Q: The target is a DUF433 domain-containing protein from Halobacteria, possibly just one domain of it: MSSTVQIVKTPDILHGKPRVEGTRVGVLQVGELVRQRQWSISEVADQLGLDDAQVRAATEYYDEHPELMDTLRAQKEARKRSVTQQSQAE

The starting binder is a nanobody: QVQLQESGGGLVQAGGSLRLSCAASGRDLSRNAIGWFRQAPGKEREFVAAVYLRFGKAYYADSVKGRFTISRDNAKNTVFLQMNSLKPEDTAVYYCAGLGPGGFIDDAEDYEYWGKGTQVTVSS

Modelled complex:
Amino acid sequence: MSSTVQIVKTPDILHGKPRVEGTRVGVLQVGELVRQRQWSISEVADQLGLDDAQVRAATEYYDEHPELMDTLRAQKEARKRSVTQQSQAE
Amino acid sequence: QVQLQESGGGLVQAGGSLRLSCAASGRDLSRNAIGWFRQAPGKEREFVAAVYLRFGKAYYADSVKGRFTISRDNAKNTVFLQMNSLKPEDTAVYYCAGLGPGGFIDDAEDYEYWGKGTQVTVSS
Repeated sequence: MSSTVQIVKTPDILHGKPRVEGTRVGVLQVGELVRQRQWSISEVADQLGLDDAQVRAATEYYDEHPELMDTLRAQKEARKRSVTQQSQAE
Repeated sequence: QVQLQESGGGLVQAGGSLRLSCAASGRDLSRNAIGWFRQAPGKEREFVAAVYLRFGKAYYADSVKGRFTISRDNAKNTVFLQMNSLKPEDTAVYYCAGLGPGGFIDDAEDYEYWGKGTQVTVSS
């Protein structure tokens, strides 16, 4: 576990969902790329503008909190049913 | 900043093919994904396909797997959607869109840039 990378929850950022400190990158997205889509650590870091330690910390949090990740997935799927309203904001 | 322009839509008979193009201009998009969404009259906008531009990894909605292929022309900053074995159910306005950093590839709300759309009509 990287002792210098923090996973944080802040109500006003990503609606309080866990994220890599200092970024708007959520743990769920990192873990989905690494675990479900089987990207390497370095590919995810390069793609998302993170370093490898940040990706590892987010992936570890993802692995350690499976019930939270299931909840976040369910919330994302419910939100997608209303996506047309948000995409029309412009 | 980023401008997206679709082309290649039109009328085609069922079983036919069309190739859509999405030309992107503006800043460097190498860490982005370009996706296609579609919206039929009276229906919600839905994900069709997308490709991460840096590594070329492509993803498809189940309804189009095996029939549509997304690709990128590295030299032209252009993404293509090859649509084969078209069905009347594929009739829609097709939009190309650019994914924001950190967004989910199949979630329209995470896309920051949108084209104006191109009509695809598949007659029976």

How does it sit?

A: The structures and outcomes here all come from computed predictions, not measurements. Numbering is sequential along each chain, with no antibody scheme. In the binder's CDR1 loop, R31 reaches target D46 and Q47. CDR2 gathers around target W39 and nearby R37, E43, D46 and Q47. CDR3 lies against target L28 and Q29 and pairs acidic side chains with target K76, R79 and K80.

Q: Take that as the working design. The first mutation is F104->I, at a CDR3 ring resting against target L28, Q29 and K76. Which version is predicted to bind more tightly?

A: The working design. I104 touches only target K76. Binder G103 loses its backbone hydrogen bond to target Q29, and binder D110 replaces D106 as K76's salt-bridge partner. Isoleucine probably cannot span the same patch.

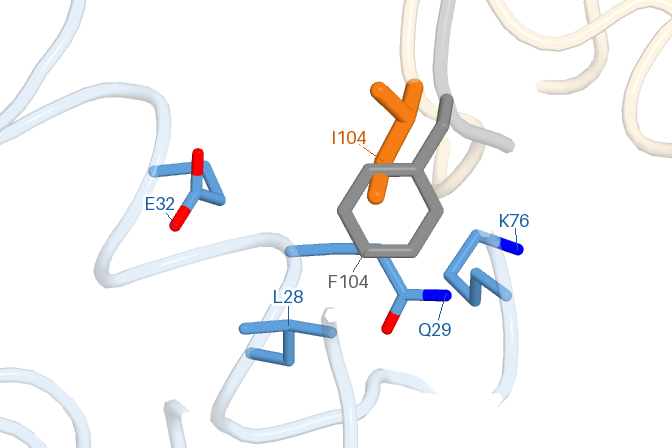
F104->I, with the old side chain gray, the new one orange, and target L28, Q29, E32 and K76 blue. Each close-up shows one of several predicted models, with close polar atoms joined by dashes; the discussion ignores those that don't recur across predictions.

Q: E109->Q changes a CDR3 acid paired with target R79. Keep, cut, or indifferent?

A: Indifferent; predicted binding is flat, so E109 stays. Q109 hydrogen-bonds to target R79 and touches V83, which may offset the lost salt bridge.

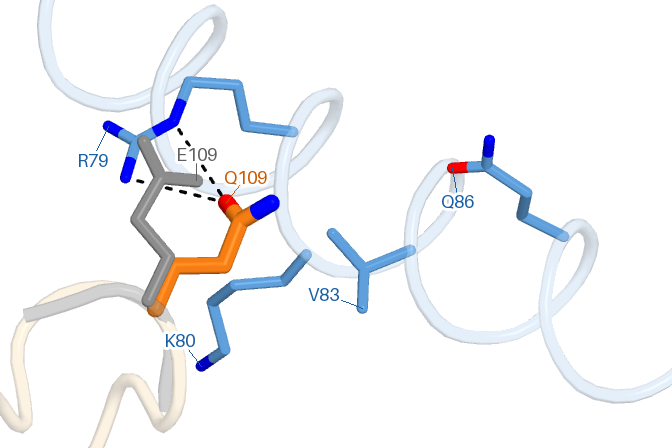
E109->Q beside target R79, K80, V83 and Q86.

Q: Does shortening that same acid, E109->D, make the binder stick better?

A: No, modelled binding stays roughly where it was. D109 still pairs with target R79, so length seems to matter little here.

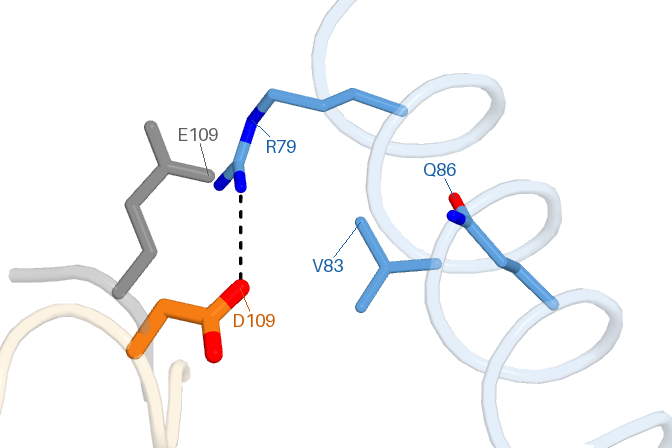
E109->D beside target R79, V83 and Q86.

Q: R31->V replaces the CDR1 arginine that bonds to target D46's side chain and backbone and, through its own backbone, to Q47. Which version binds more tightly?

A: The working design is predicted to. The variant cannot be placed reliably. Valine presumably lacks the reach and polarity to engage target D46.

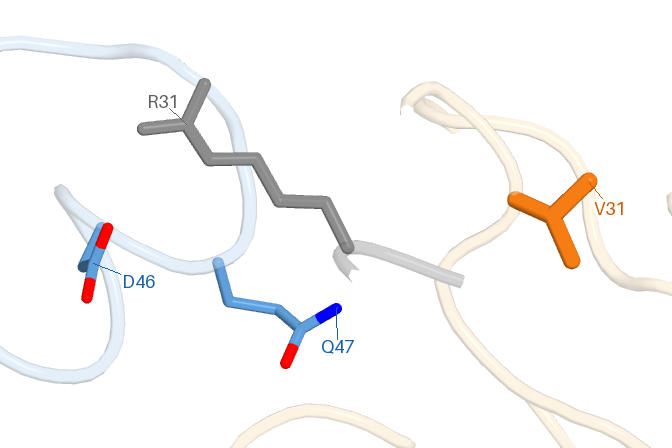
R31->V laid onto the earlier pose, with target D46 and Q47.

Q: Give me a call on A108->L, at a CDR3 position without lasting target contact.

A: Indifferent; computed binding is flat. Leucine finds no steady partner either, which probably explains it. Elsewhere, binder F104 gains contact with target E32, and binder D110 takes over from D106 at target K76.

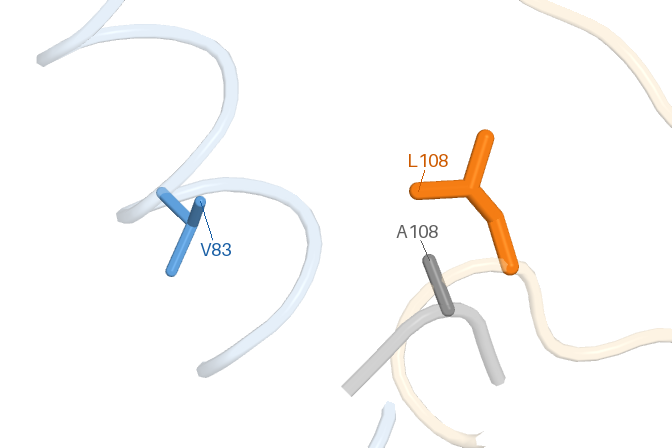
A108->L with target V83.

Q: D107->Y and E109->W replace the CDR3 acids paired with target R79. Do they improve the grip?

A: No, predicted binding is about the same. Y107 lies against target K76, R79 and K80, and W109 against R79. Rings along those long, positive side chains may compensate for the salt bridges.

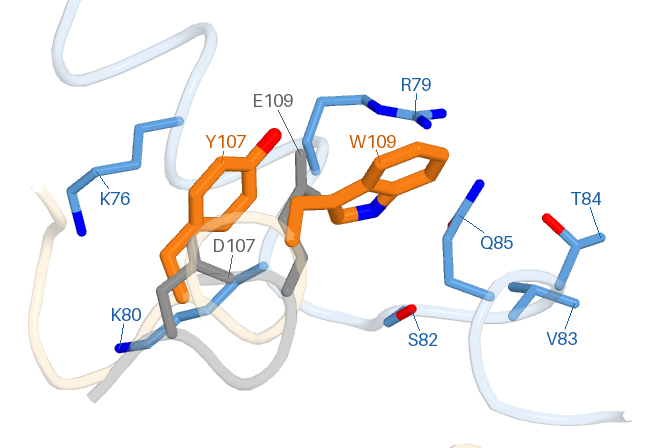
D107->Y and E109->W near target K76, R79, K80 and V83.

Q: The next round combines Y52->R and Y59->R in CDR2. Y52 rests on target W39 and Q47; Y59 lies along target R37 and hydrogen-bonds to W39. Which design holds tighter?

A: The working design, by a large predicted margin. The variant has no dependable placement. Losing the rings and adding positive charge near target R37 could both hurt.

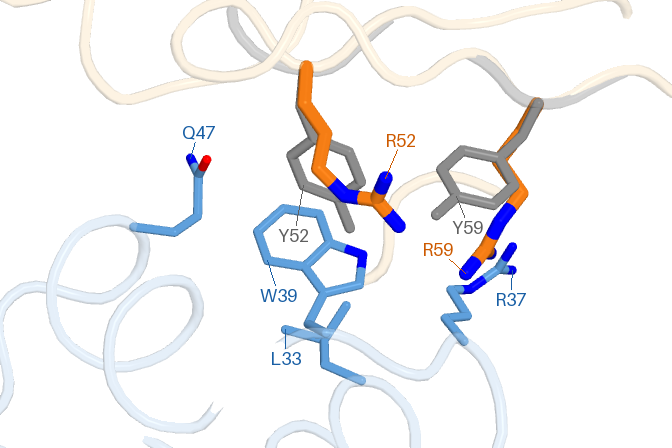
Y52->R and Y59->R laid onto the earlier pose, with target L33, R37, W39 and Q47.

Q: Y52->F removes the hydroxyl beside target W39 and Q47, while F104->A removes the ring against target L28, Q29 and K76. Keep the pair or cut it?

A: Cut; predicted binding worsens greatly, and the binder's position becomes uncertain. Losing the F104 ring is a plausible cause, given the isoleucine result, but neither mutation is isolated.

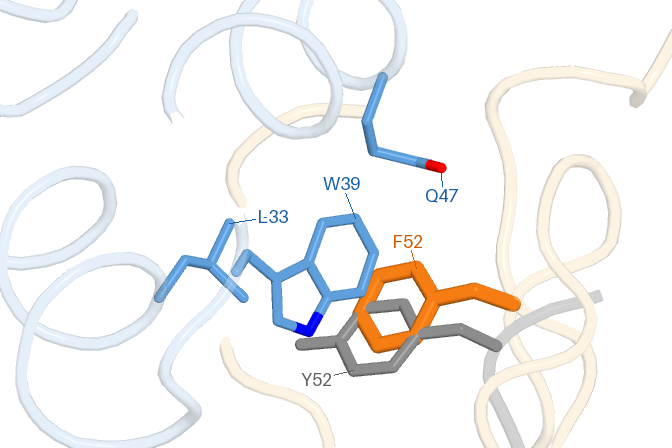
Y52->F beside target L33, W39 and Q47.

Q: Y52->I comes with F55->W. Both old CDR2 rings touch target W39, and F55 also meets target E43 and D46. Does the binder stick better?

A: No, it is expected to bind far worse. No trustworthy pose emerges. The fit around target W39 may be disrupted by either mutation or both.

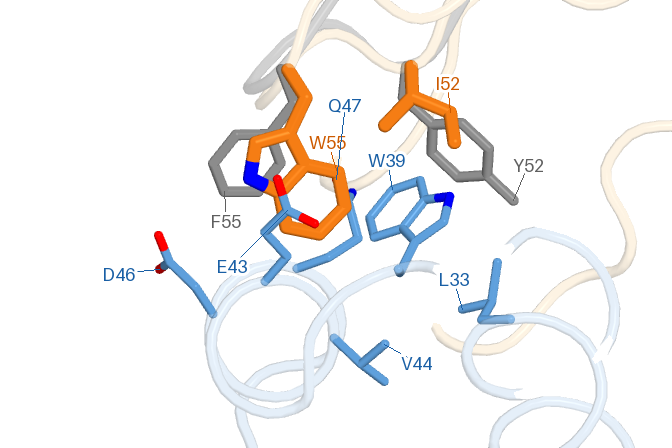
Y52->I and F55->W laid onto the earlier pose, with target W39, E43, D46 and Q47.

Q: I105->K changes a CDR3 residue that only grazes target R37. How does it compare with the working design?

A: The working design is predicted to bind far more tightly. The variant's pose is unresolved, and so light a contact hardly explains the drop. Repulsion from target R37 or a disturbed loop shape is possible.

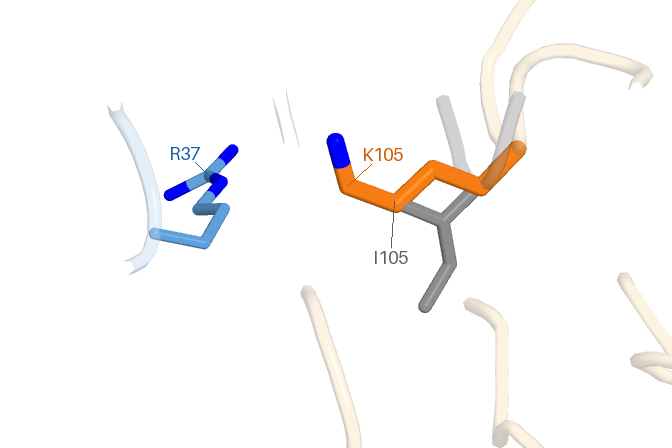
I105->K beside target R37.

Q: What is the call on Y59->D, replacing the ring that lies along target R37 and hydrogen-bonds to W39?

A: Cut; modelled binding worsens. D59 still touches target R37 and adds a salt bridge with it, but the bond to W39 disappears. The charge pair apparently cannot replace what tyrosine supplies.

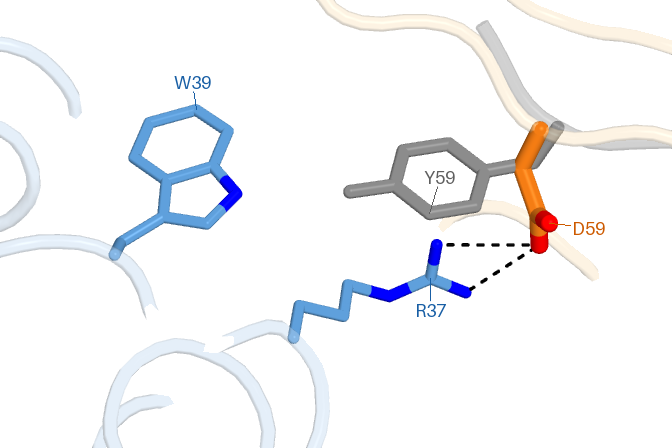
Y59->D beside target R37 and W39.

Q: R54->H alters a CDR2 arginine that leans on target D46 and forms a salt bridge with it. Does that help?

A: No, predicted binding hardly moves. H54 hydrogen-bonds to target D46, which seems an adequate substitute.

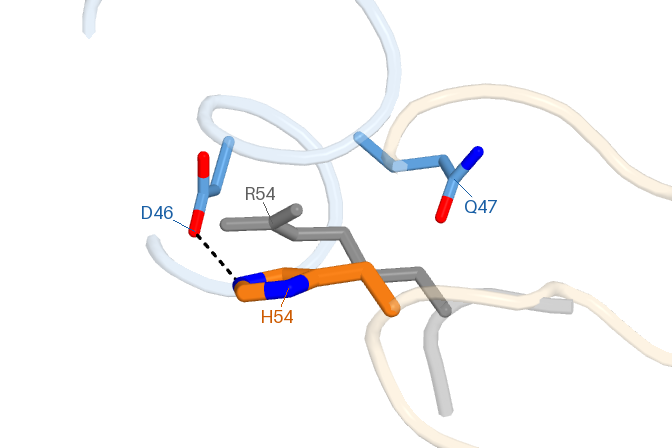
R54->H beside target D46 and Q47.

Q: Y59->K replaces the tyrosine at target R37 and W39, and D106->N neutralizes a CDR3 acid paired with target K76 and K80. Which design binds more tightly?

A: The predictions strongly favor the working design and leave the variant's placement unclear. Lysine may repel target R37, while asparagine cannot form salt bridges; their shares are unknown.

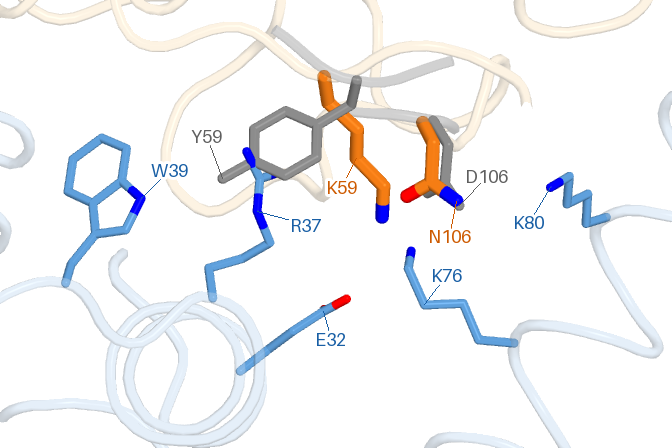
Y59->K and D106->N with target E32, R37, W39, K76 and K80.

Q: Now R54->S joins D106->N, removing the charges facing target D46, K76 and K80. Keep, cut, or indifferent?

A: Cut; computed binding worsens. With no reliable pose, lost charge pairing is only a likely reason, and either site could be responsible.

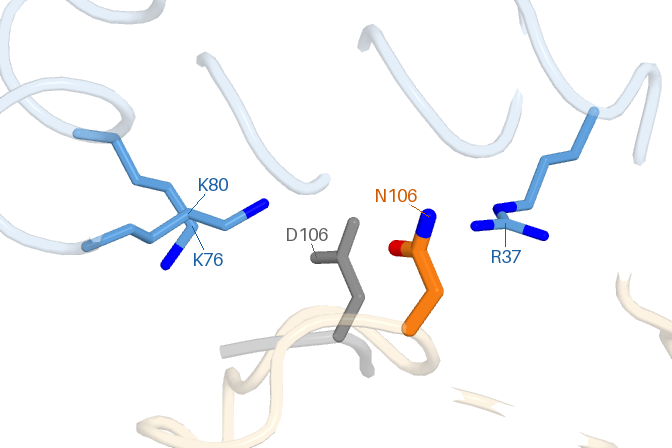
D106->N with target R37, K76 and K80.

Q: G102->A enlarges a CDR3 glycine that brushes target Q29 and L48, and D106->E lengthens the acid at target K76 and K80. Does the binder stick better?

A: Yes, predicted binding improves, and both mutations enter the working design. A102 lightly touches target R24, V25 and Q29, while E106 pairs with target R37 instead. The new salt bridge, a stiffer loop, or both may help.

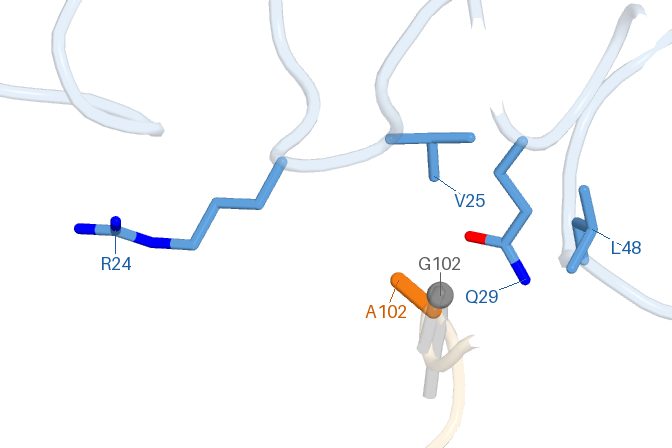
G102->A beside target R24, V25, Q29 and L48.

Q: On that background, Y52->L and F55->L replace the rings covering target W39, E43, D46 and Q47. Which design holds tighter?

A: The working design, by a wide computed margin. The variant finds no convincing pose. Hydrophobicity alone seems insufficient at one or both positions.

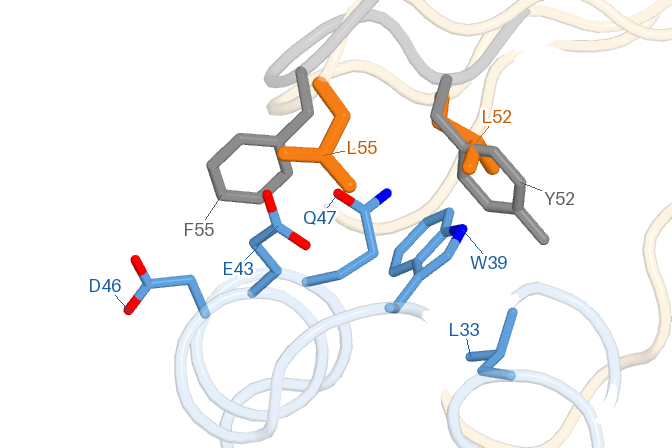
Y52->L and F55->L with target L33, W39, E43, D46 and Q47.

Q: Your call on R31->K, at the arginine bonded to target D46 and Q47?

A: Indifferent; predicted binding is flat, and R31 stays. K31 retains only the backbone hydrogen bond to target Q47. The D46 bonds thus look dispensable, so valine's problem may instead be its branched shape or missing charge.

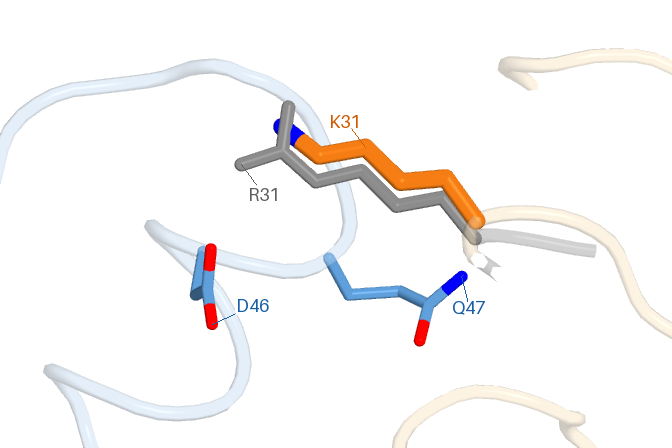
R31->K beside target D46 and Q47.

Q: Does Y52->V alone, at the ring against target W39 and Q47, strengthen binding?

A: No, it makes predicted binding far worse. The binder can no longer be placed with confidence. Valine is probably too small to cover that surface, which suggests position 52 also contributes to the earlier paired losses that remove its ring.

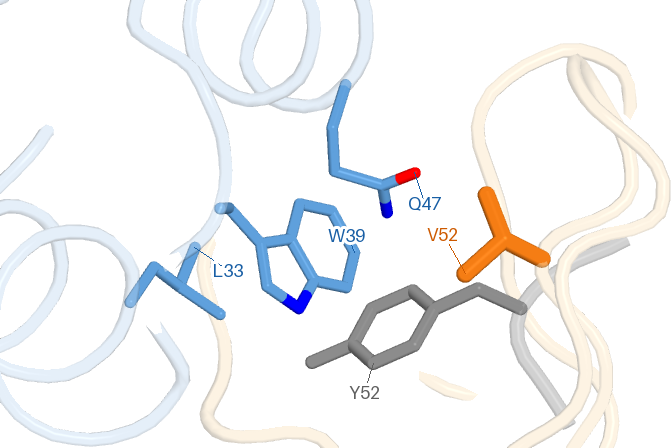
Y52->V beside target L33, W39 and Q47.

Q: A102->I enlarges the alanine skimming target R24, V25 and Q29. Which version binds more tightly?

A: The variant is predicted to, and it becomes the working design. I102 settles against target V25, although binder R54 loses its close packing with target D46. The larger hydrophobic side chain probably fills space that alanine leaves open.

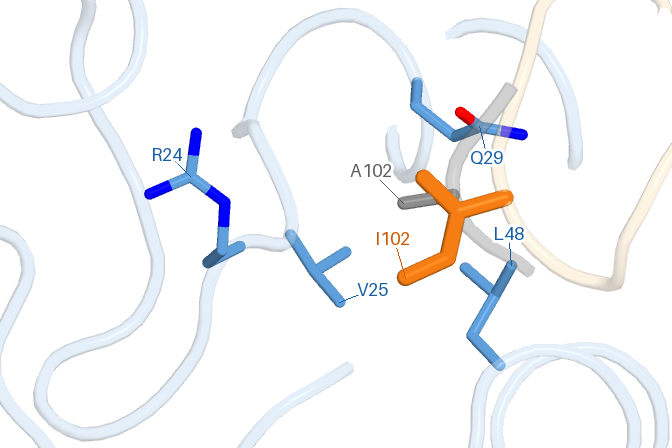
A102->I beside target R24, V25, Q29 and L48.

Q: Which design is best overall?

A: The one carrying G102->I and D106->E relative to the start: QVQLQESGGGLVQAGGSLRLSCAASGRDLSRNAIGWFRQAPGKEREFVAAVYLRFGKAYYADSVKGRFTISRDNAKNTVFLQMNSLKPEDTAVYYCAGLGPIGFIEDAEDYEYWGKGTQVTVSS

It is predicted to bind far better than the starting design, though confidence in its interface is moderate. Binder D107 now pairs with target K76 and K80. Binder I105, E109 and framework residue E44 rest against target R37, K80 and T84, respectively.

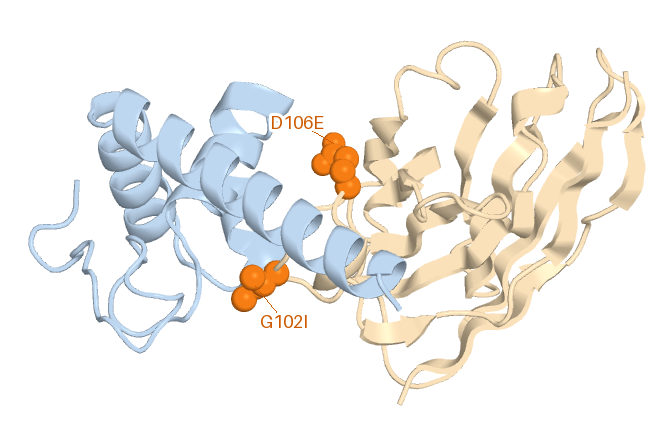
The final complex, with the target pale blue, the binder pale orange, and the side chains changed from the start as orange spheres.

Q: So what does this target want from a binder?

A: The predictions favor aromatic rings around target W39: binder Y52, Y59 with its hydrogen bond, and probably F55, which is never changed alone. In CDR3 they favor F104 across target L28, Q29 and K76, and a larger hydrophobic side chain at 102 against target V25. Beside target R37 they favor I105 and perhaps glutamate at 106, whose own contribution is not isolated.

Other binder positions look more forgiving. Lysine at 31, histidine at 54, leucine at 108, glutamine or aspartate at 109, and rings at 107 and 109 together all leave predicted binding about level.

The predictions argue against replacing the rings at 52, 59 or 104 with smaller side chains, placing valine at 31, or putting positive charge near target R37 through positions 59 or 105. Neutralizing 106 is also suspect, though it appears only alongside other mutations.